Side-chain swaps in a nanobody against a DUF4253 domain-containing protein

The target was a DUF4253 domain-containing protein from Actinomycetes, with the sequence: MGWQGPVNHHPPSPLSAMLRSWEDRFGVRVVRVGFDTLDVSVAAPPVTEEHALHVAAEHFAFCPDNVQQGPETLREYAKAIQGGNSWSFWWD

The starting nanobody, numbered sequentially along its chain, was: QVQLQESGGGLVQPGGSLRLSCAASGTTSVSLALGWYRQAPGKERELVASITLDGIANYAESVEGRFTISRDNVKNTLYLQMNSLKPEDTAMYYCRDILDNSWGQGTQVTVSS

This is the structural model for those sequences.
């Protein structure tokens, strides 16, 4: 994966640790890395509302701008990721 | 409906410290993410710090290293320890539950010599 380089050369950042956890739990794979964006594929997304809400909180910790500049609440954000096979992140 | 009540604001000299508290009531569930926001006169409200249920915190660049967010999930209470306060930190501080966009009434922090 494009962002795994820092994990291999020094202690993982909170962001790298989150991506490793998502790979293990949801089959996440990085498909595109931009200057301030990240797109991943999700093989096994959360399918229940409760699970998607917890994952939405993880997305918020990973990329607060996704919630702050989009749906503004975790409840609305969770609807967008429930059962979804793609996650996109943007840091402004 | 969740009710959020801030406290701990006040007048303090530059370099001083304050600890803000926010008590959440009106629900038995623990919020998945809580945040402190502030609004200075003539400015837009800005996120100061946030913390998830699992304890992952984020900070605005302007406060990192000086402020510490924490939460007590048993008491359903959010805290903001503010150290090395500057006049630029003067603002109304608001507690927010990010799950459903719930806001407190705010507590004033004034940093003045």
């Amino acid at each position: 994966m494009g962002w795994q380089g820092p994990v291999n050369h020094h202690p993982p950042s909170p962001l790298s640790a989150m991506l490793r956890s998502w790979e293990d739990r949801f089959g996440v794979r990085v498909v595109r890395v931009g200057f301030d964006t990240l797109d991943v594929s999700v093989a096994a997304p959360p399918v229940t509302e409760e699970h998607a809400l917890h994952v939405a909180a993880e997305h918020f910790a990973f990329c607060p701008d996704n919630v702050q500049q989009g749906p503004e609440t975790l409840r609305e954000y969770a609807k967008a990721i429930q059962g979804g096979n793609s996650w996109s992140f943007w840091w402004d | 409906q969740v009710q959020l009540q801030e406290s701990g604001g006040g007048l303090v000299q530059p370099g001083g410290s304050l600890r803000l508290s926010c008590a959440a009531s009106g629900t038995t569930s623990v919020s998945l993410a809580l945040g402190w926001y502030r609004q200075a006169p003539g400015k837009e409200r800005e996120l100061v710090a946030s913390i998830t249920l699992d304890g992952i915190a984020n900070y605005a660049e302007s406060v990192e290293g000086r402020f510490t967010i924490s939460r007590d999930n048993v008491k359903n209470t959010l805290y903001l320890q503010m150290n090395s306060l500057k006049p630029e930190d003067t603002a109304m501080y608001y507690c927010r539950d990010i799950l459903d966009n719930s806001w407190g009434q705010g507590t004033q922090v004034t940093v003045s010599s």

All structures and binding effects came from computed models; none was measured.

The first mutant, with asparagine in place of Asp100 in the binder's CDR3, was predicted to bind far worse than the starting design. Asp100 had lain against target Arg75 and formed a salt bridge with it, whereas the mutant could not be placed reliably on the target. Asparagine is similar in size but neutral, which suggested that the charge mattered.

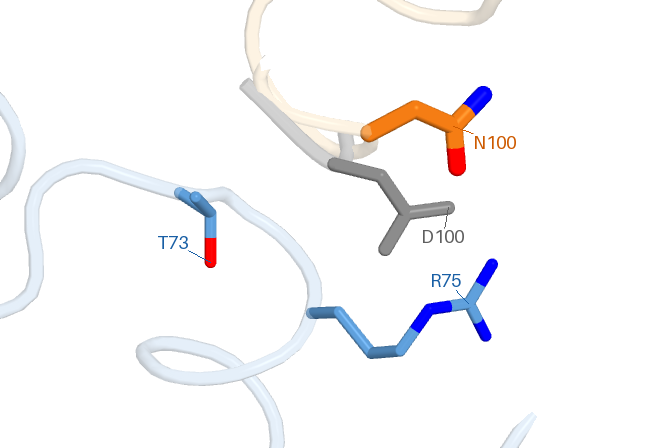
Asparagine (orange) in place of Asp100 (gray), overlaid on the earlier pose, with target Thr73 and Arg75 in blue. Each close-up shows one of several predicted models, with close polar atoms joined by dashes; the discussion ignores those that don't recur across predictions.

Predicted binding with phenylalanine in place of Ile98 in CDR3 resembled that of the incumbent, still the starting design. Both residues touched target Phe60 and shared a backbone hydrogen bond with target Leu74. The larger ring also packed against Leu74, without evident benefit, and isoleucine stayed.

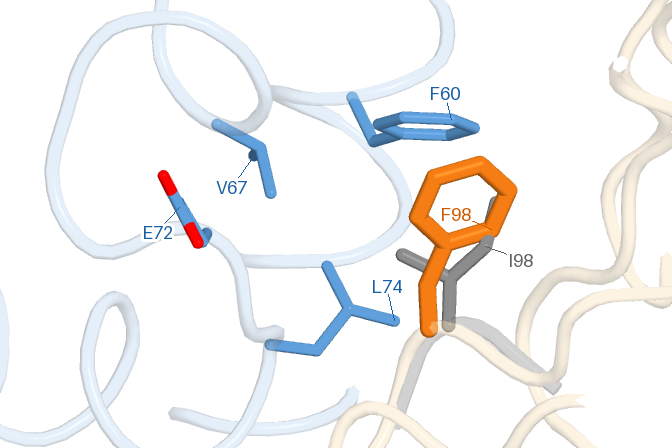
Phenylalanine in place of Ile98, with target Phe60, Val67, Glu72 and Leu74.

The modelled interface with histidine in place of Arg96 in CDR3 was far worse than the incumbent's. Arginine had hydrogen-bonded to target Gln68 and the backbone of target Glu72, and no dependable binding arrangement emerged without it. Histidine, shorter and mostly uncharged, probably could not supply those bonds.

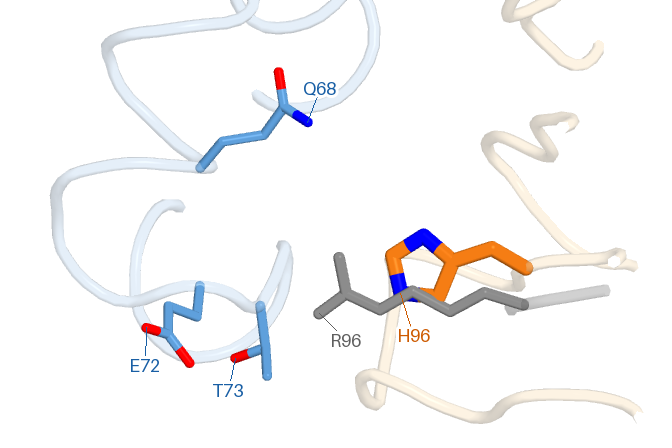
Histidine in place of Arg96, with target Gln68, Glu72 and Thr73.

With glycine in place of Asp100, computed binding was far worse. The swap removed the side chain that had paired with target Arg75 and left the binder's position uncertain. Glycine may also have loosened CDR3, but the lost charge was what it shared with asparagine.

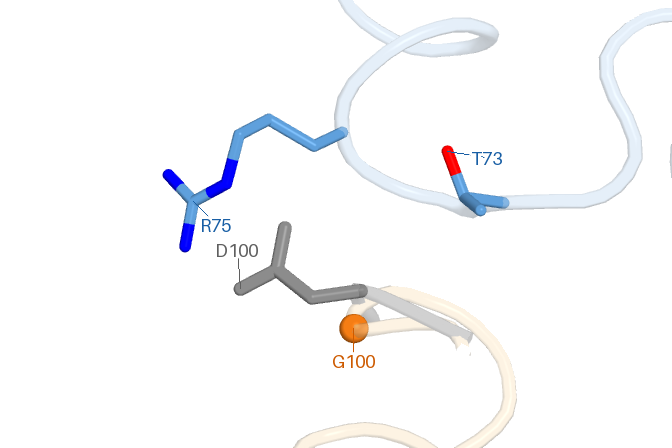
Glycine in place of Asp100, overlaid on the earlier pose, with target Thr73 and Arg75.

Tryptophan in place of Ile56 in CDR2 was a predicted gain for binding, and this mutant became the incumbent. Isoleucine had rested on target Ala61, while tryptophan reached Ala17 and Met18 on another target helix, a nonpolar surface plausibly suited to its broad ring. Elsewhere, the binder's framework Leu47 gained contact with target Phe60 and Pro64, and its Thr52 with target Ala57.

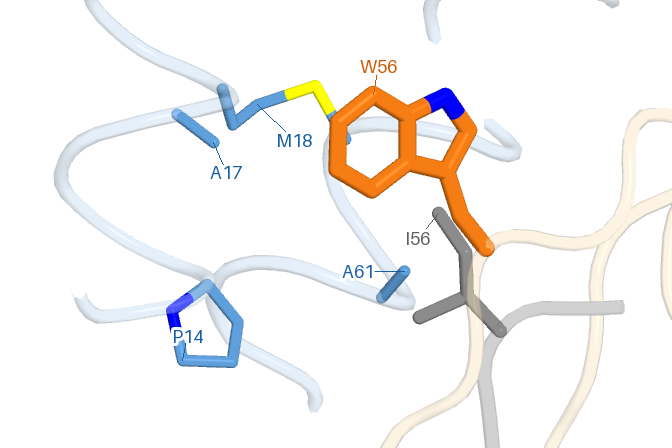
Tryptophan in place of Ile56, with target Pro14, Ala17, Met18 and Ala61.

Expected affinity with proline in place of Leu53 in CDR2 turned out about unchanged. Leucine had only grazed target His54, so little was apparently lost when proline made no lasting contact. Binder Leu99 gained packing against target Leu74, but the swap was not kept.

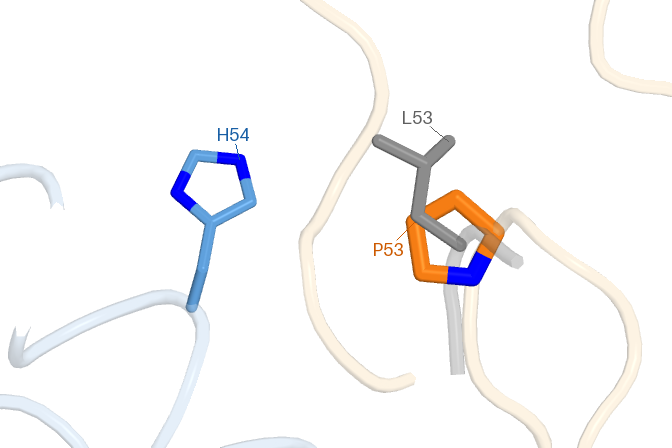
Proline in place of binder Leu53, with target His54.

The next mutant, carrying glutamine in place of Asp100, was predicted to bind far worse. Where aspartate had formed a salt bridge to target Arg75, glutamine yielded no convincing complex. A longer neutral amide seemed no better a substitute for the carboxylate than asparagine had been.

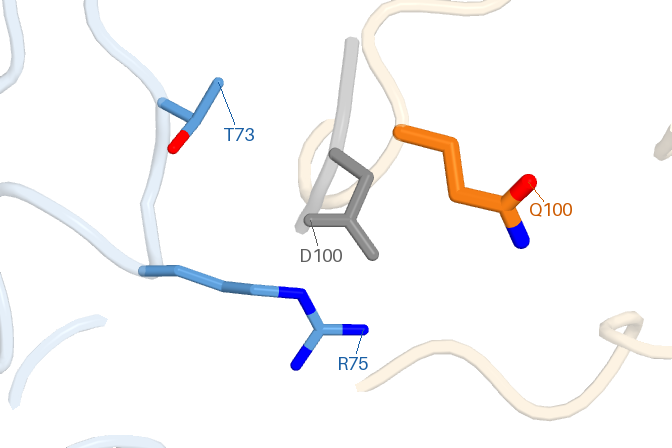
Glutamine in place of Asp100, with target Thr73 and Arg75.

Modelled binding with glutamate in place of Ser50 in CDR2 trailed far behind that of the incumbent. The small serine had sat against target Phe60, and the mutant had no well-defined position on the target. A longer, charged side chain was probably hard to accommodate beside that aromatic ring.

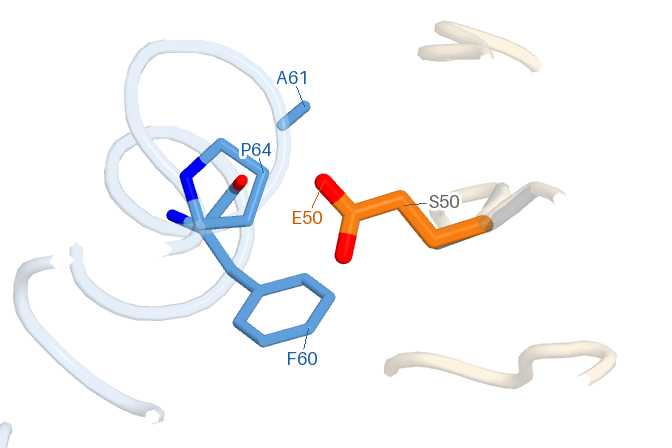
Glutamate in place of Ser50, overlaid on the earlier pose, with target Phe60, Ala61 and Pro64.

The computed interface with serine in place of Asp100 was much poorer than the incumbent's. The salt bridge to target Arg75 disappeared, and serine found no stable partner. Binder Ile98 and Leu99 also lost their backbone hydrogen bonds to target Leu74 and Arg75, and framework Tyr37 lost its packing against target Gln68. The salt bridge may therefore have helped hold the neighboring CDR3 backbone against the target.

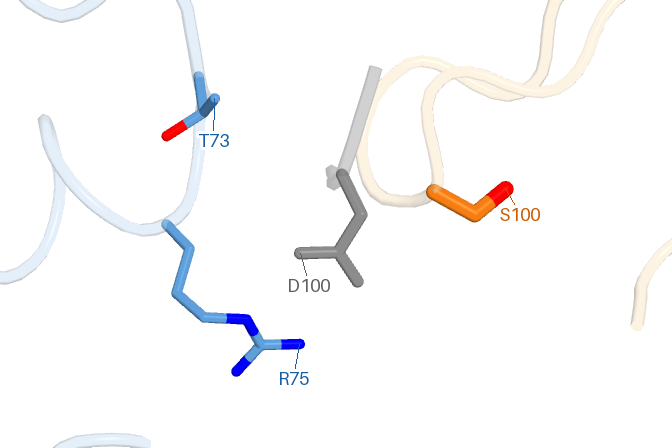
Serine in place of Asp100, with target Thr73 and Arg75.

With proline in place of Leu32 in CDR1, predicted binding was better, and the swap joined Trp56 in the incumbent. Leucine had contacted target Leu53 and His54; proline lay against target Leu74 instead, and binder Trp56 gained contact with target Pro14. The compact ring may have fitted this nonpolar spot better or stiffened the loop in a useful shape.

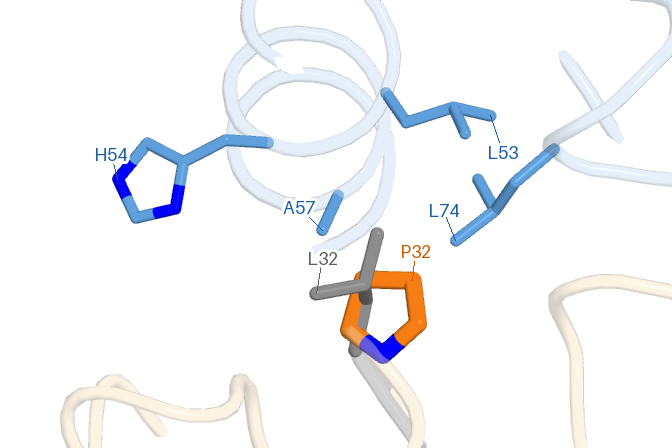
Proline in place of Leu32, with target Leu53, His54, Ala57 and Leu74.

Glycine in place of Asp54 in CDR2 was roughly neutral for predicted binding and was not retained. It removed a negative charge near the similarly charged target Glu58 and made no persistent contact itself. However, binder Pro32 and Tyr37 lost their packing against target Leu74 and Gln68, respectively, which may have offset any relief from repulsion.

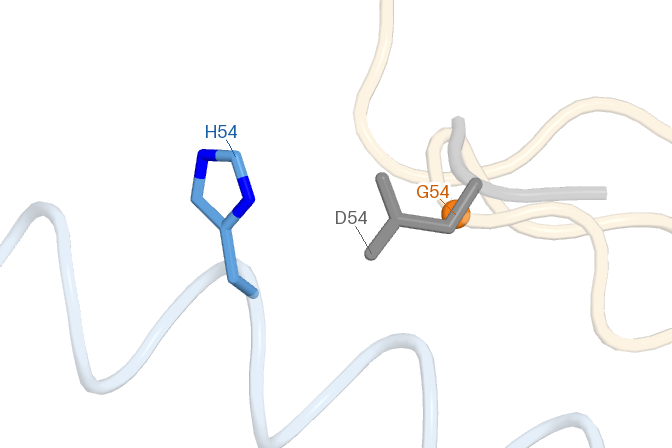
Glycine in place of Asp54, with target His54.

Computed affinity with valine in place of Thr52 in CDR2 turned out far lower. Valine kept threonine's contact with target Ala57 and added Ala61, while binder Trp56 picked up target Leu15. In the framework, though, Leu47 came away from target Phe60 and Pro64, and Tyr37 stopped packing against target Gln68. Exchanging a hydroxyl for a methyl group may have shifted the binder, trading framework packing for local contact.

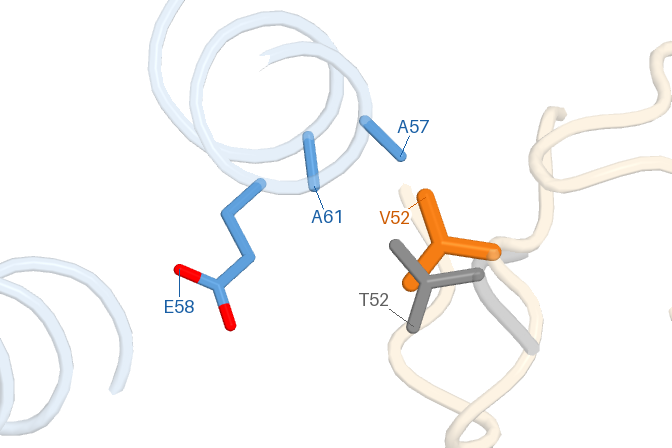
Valine in place of Thr52, with target Ala57, Glu58 and Ala61.

A mutant with glycine in place of Asn58 in CDR2 was predicted to bind about as well as the incumbent, which stayed. Asparagine had packed against target Ala61, whereas glycine only brushed target Trp3. Binder Ala33 and Leu47 gained contacts with target Ala57 and Trp3, respectively, while Pro32 and Trp56 lost theirs with target Leu74 and Pro14. These changes apparently balanced out.

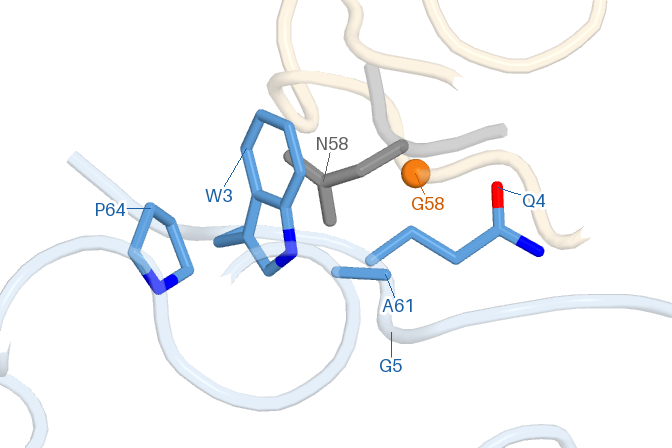
Glycine in place of Asn58, with target Trp3, Gln4, Gly5, Ala61 and Pro64.

Predicted binding with threonine in place of the binder's Ala57 in CDR2 surpassed that of the incumbent, and the swap was carried forward. Alanine had made no consistent contact, threonine only skimmed target Ala61, and binder Trp56 lost its contact with target Pro14. The contacts did not explain the gain.

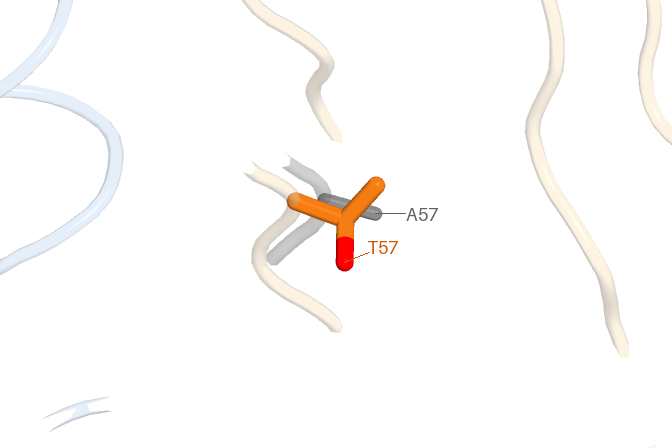
Threonine in place of binder Ala57, with no target residue near enough to be drawn.

The modelled interface with isoleucine in place of Trp56, a return to the starting residue, was worse than the incumbent's. Tryptophan had by then covered target Ala17, Met18 and Glu58, of which isoleucine reached only Met18. This supported the inference that the large ring helped by spanning more of the helical surface, and Trp56 was kept.

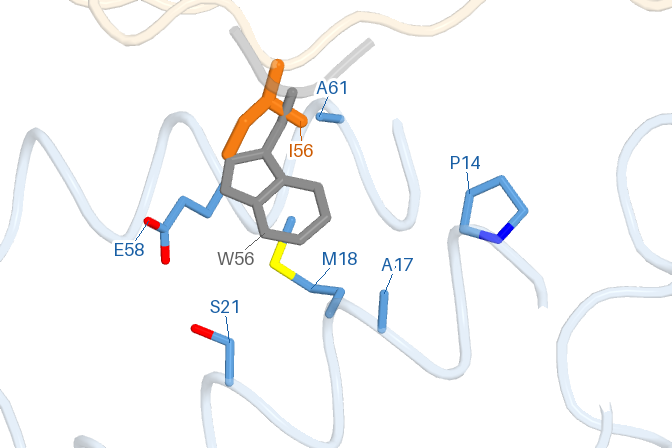
Isoleucine in place of Trp56, with target Pro14, Ala17, Met18, Ser21, Glu58 and Ala61.

With glycine in place of Asn101 in CDR3, expected binding was essentially unaffected, and the incumbent stood. Both residues made only glancing contact with target Thr73, suggesting that this side chain contributed little.

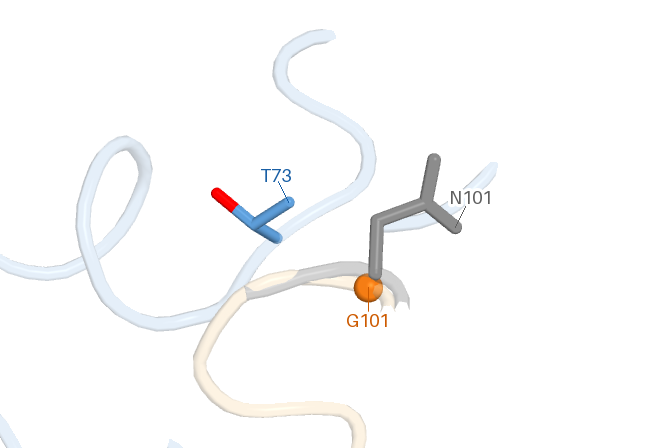
Glycine in place of Asn101, with target Thr73.

The best design overall combined Pro32, Trp56 and Thr57 and was predicted to bind far better than the starting nanobody, through a confidently modelled interface. Its sequence was: QVQLQESGGGLVQPGGSLRLSCAASGTTSVSPALGWYRQAPGKERELVASITLDGWTNYAESVEGRFTISRDNVKNTLYLQMNSLKPEDTAMYYCRDILDNSWGQGTQVTVSS

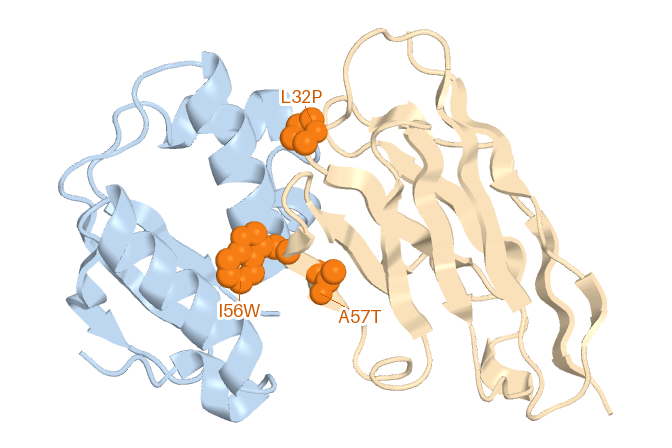
The whole final complex, with the target in pale blue, the binder in pale orange and the side chains that differ from the start as orange spheres.

Taken together, the predictions favored a binder that gripped the target from Glu72 to Arg75 through CDR3. This called for a negatively charged aspartate at 100 facing target Arg75, a long arginine at 96 donating a hydrogen bond to the backbone of target Glu72, and nonpolar residues at 98 and 99 whose backbones paired with target Leu74 and Arg75. Isoleucine and phenylalanine served about equally at 98. Outside CDR3, the models favored a large aromatic residue at 56 over target Ala17 and Met18, proline at 32 against target Leu74 and, for unclear reasons, threonine at 57. Small hydroxyl-bearing residues at 50 and 52 suited target Phe60 and Ala57, while framework Leu47 and Tyr37, neither of them varied, covered target Phe60, Pro64 and Gln68.

Binder positions 53, 54, 58 and 101 each tolerated the one swap tried there. The predictions argued against a neutral residue at 100, histidine at 96, glutamate at 50, valine at 52 and a return to the smaller isoleucine at 56.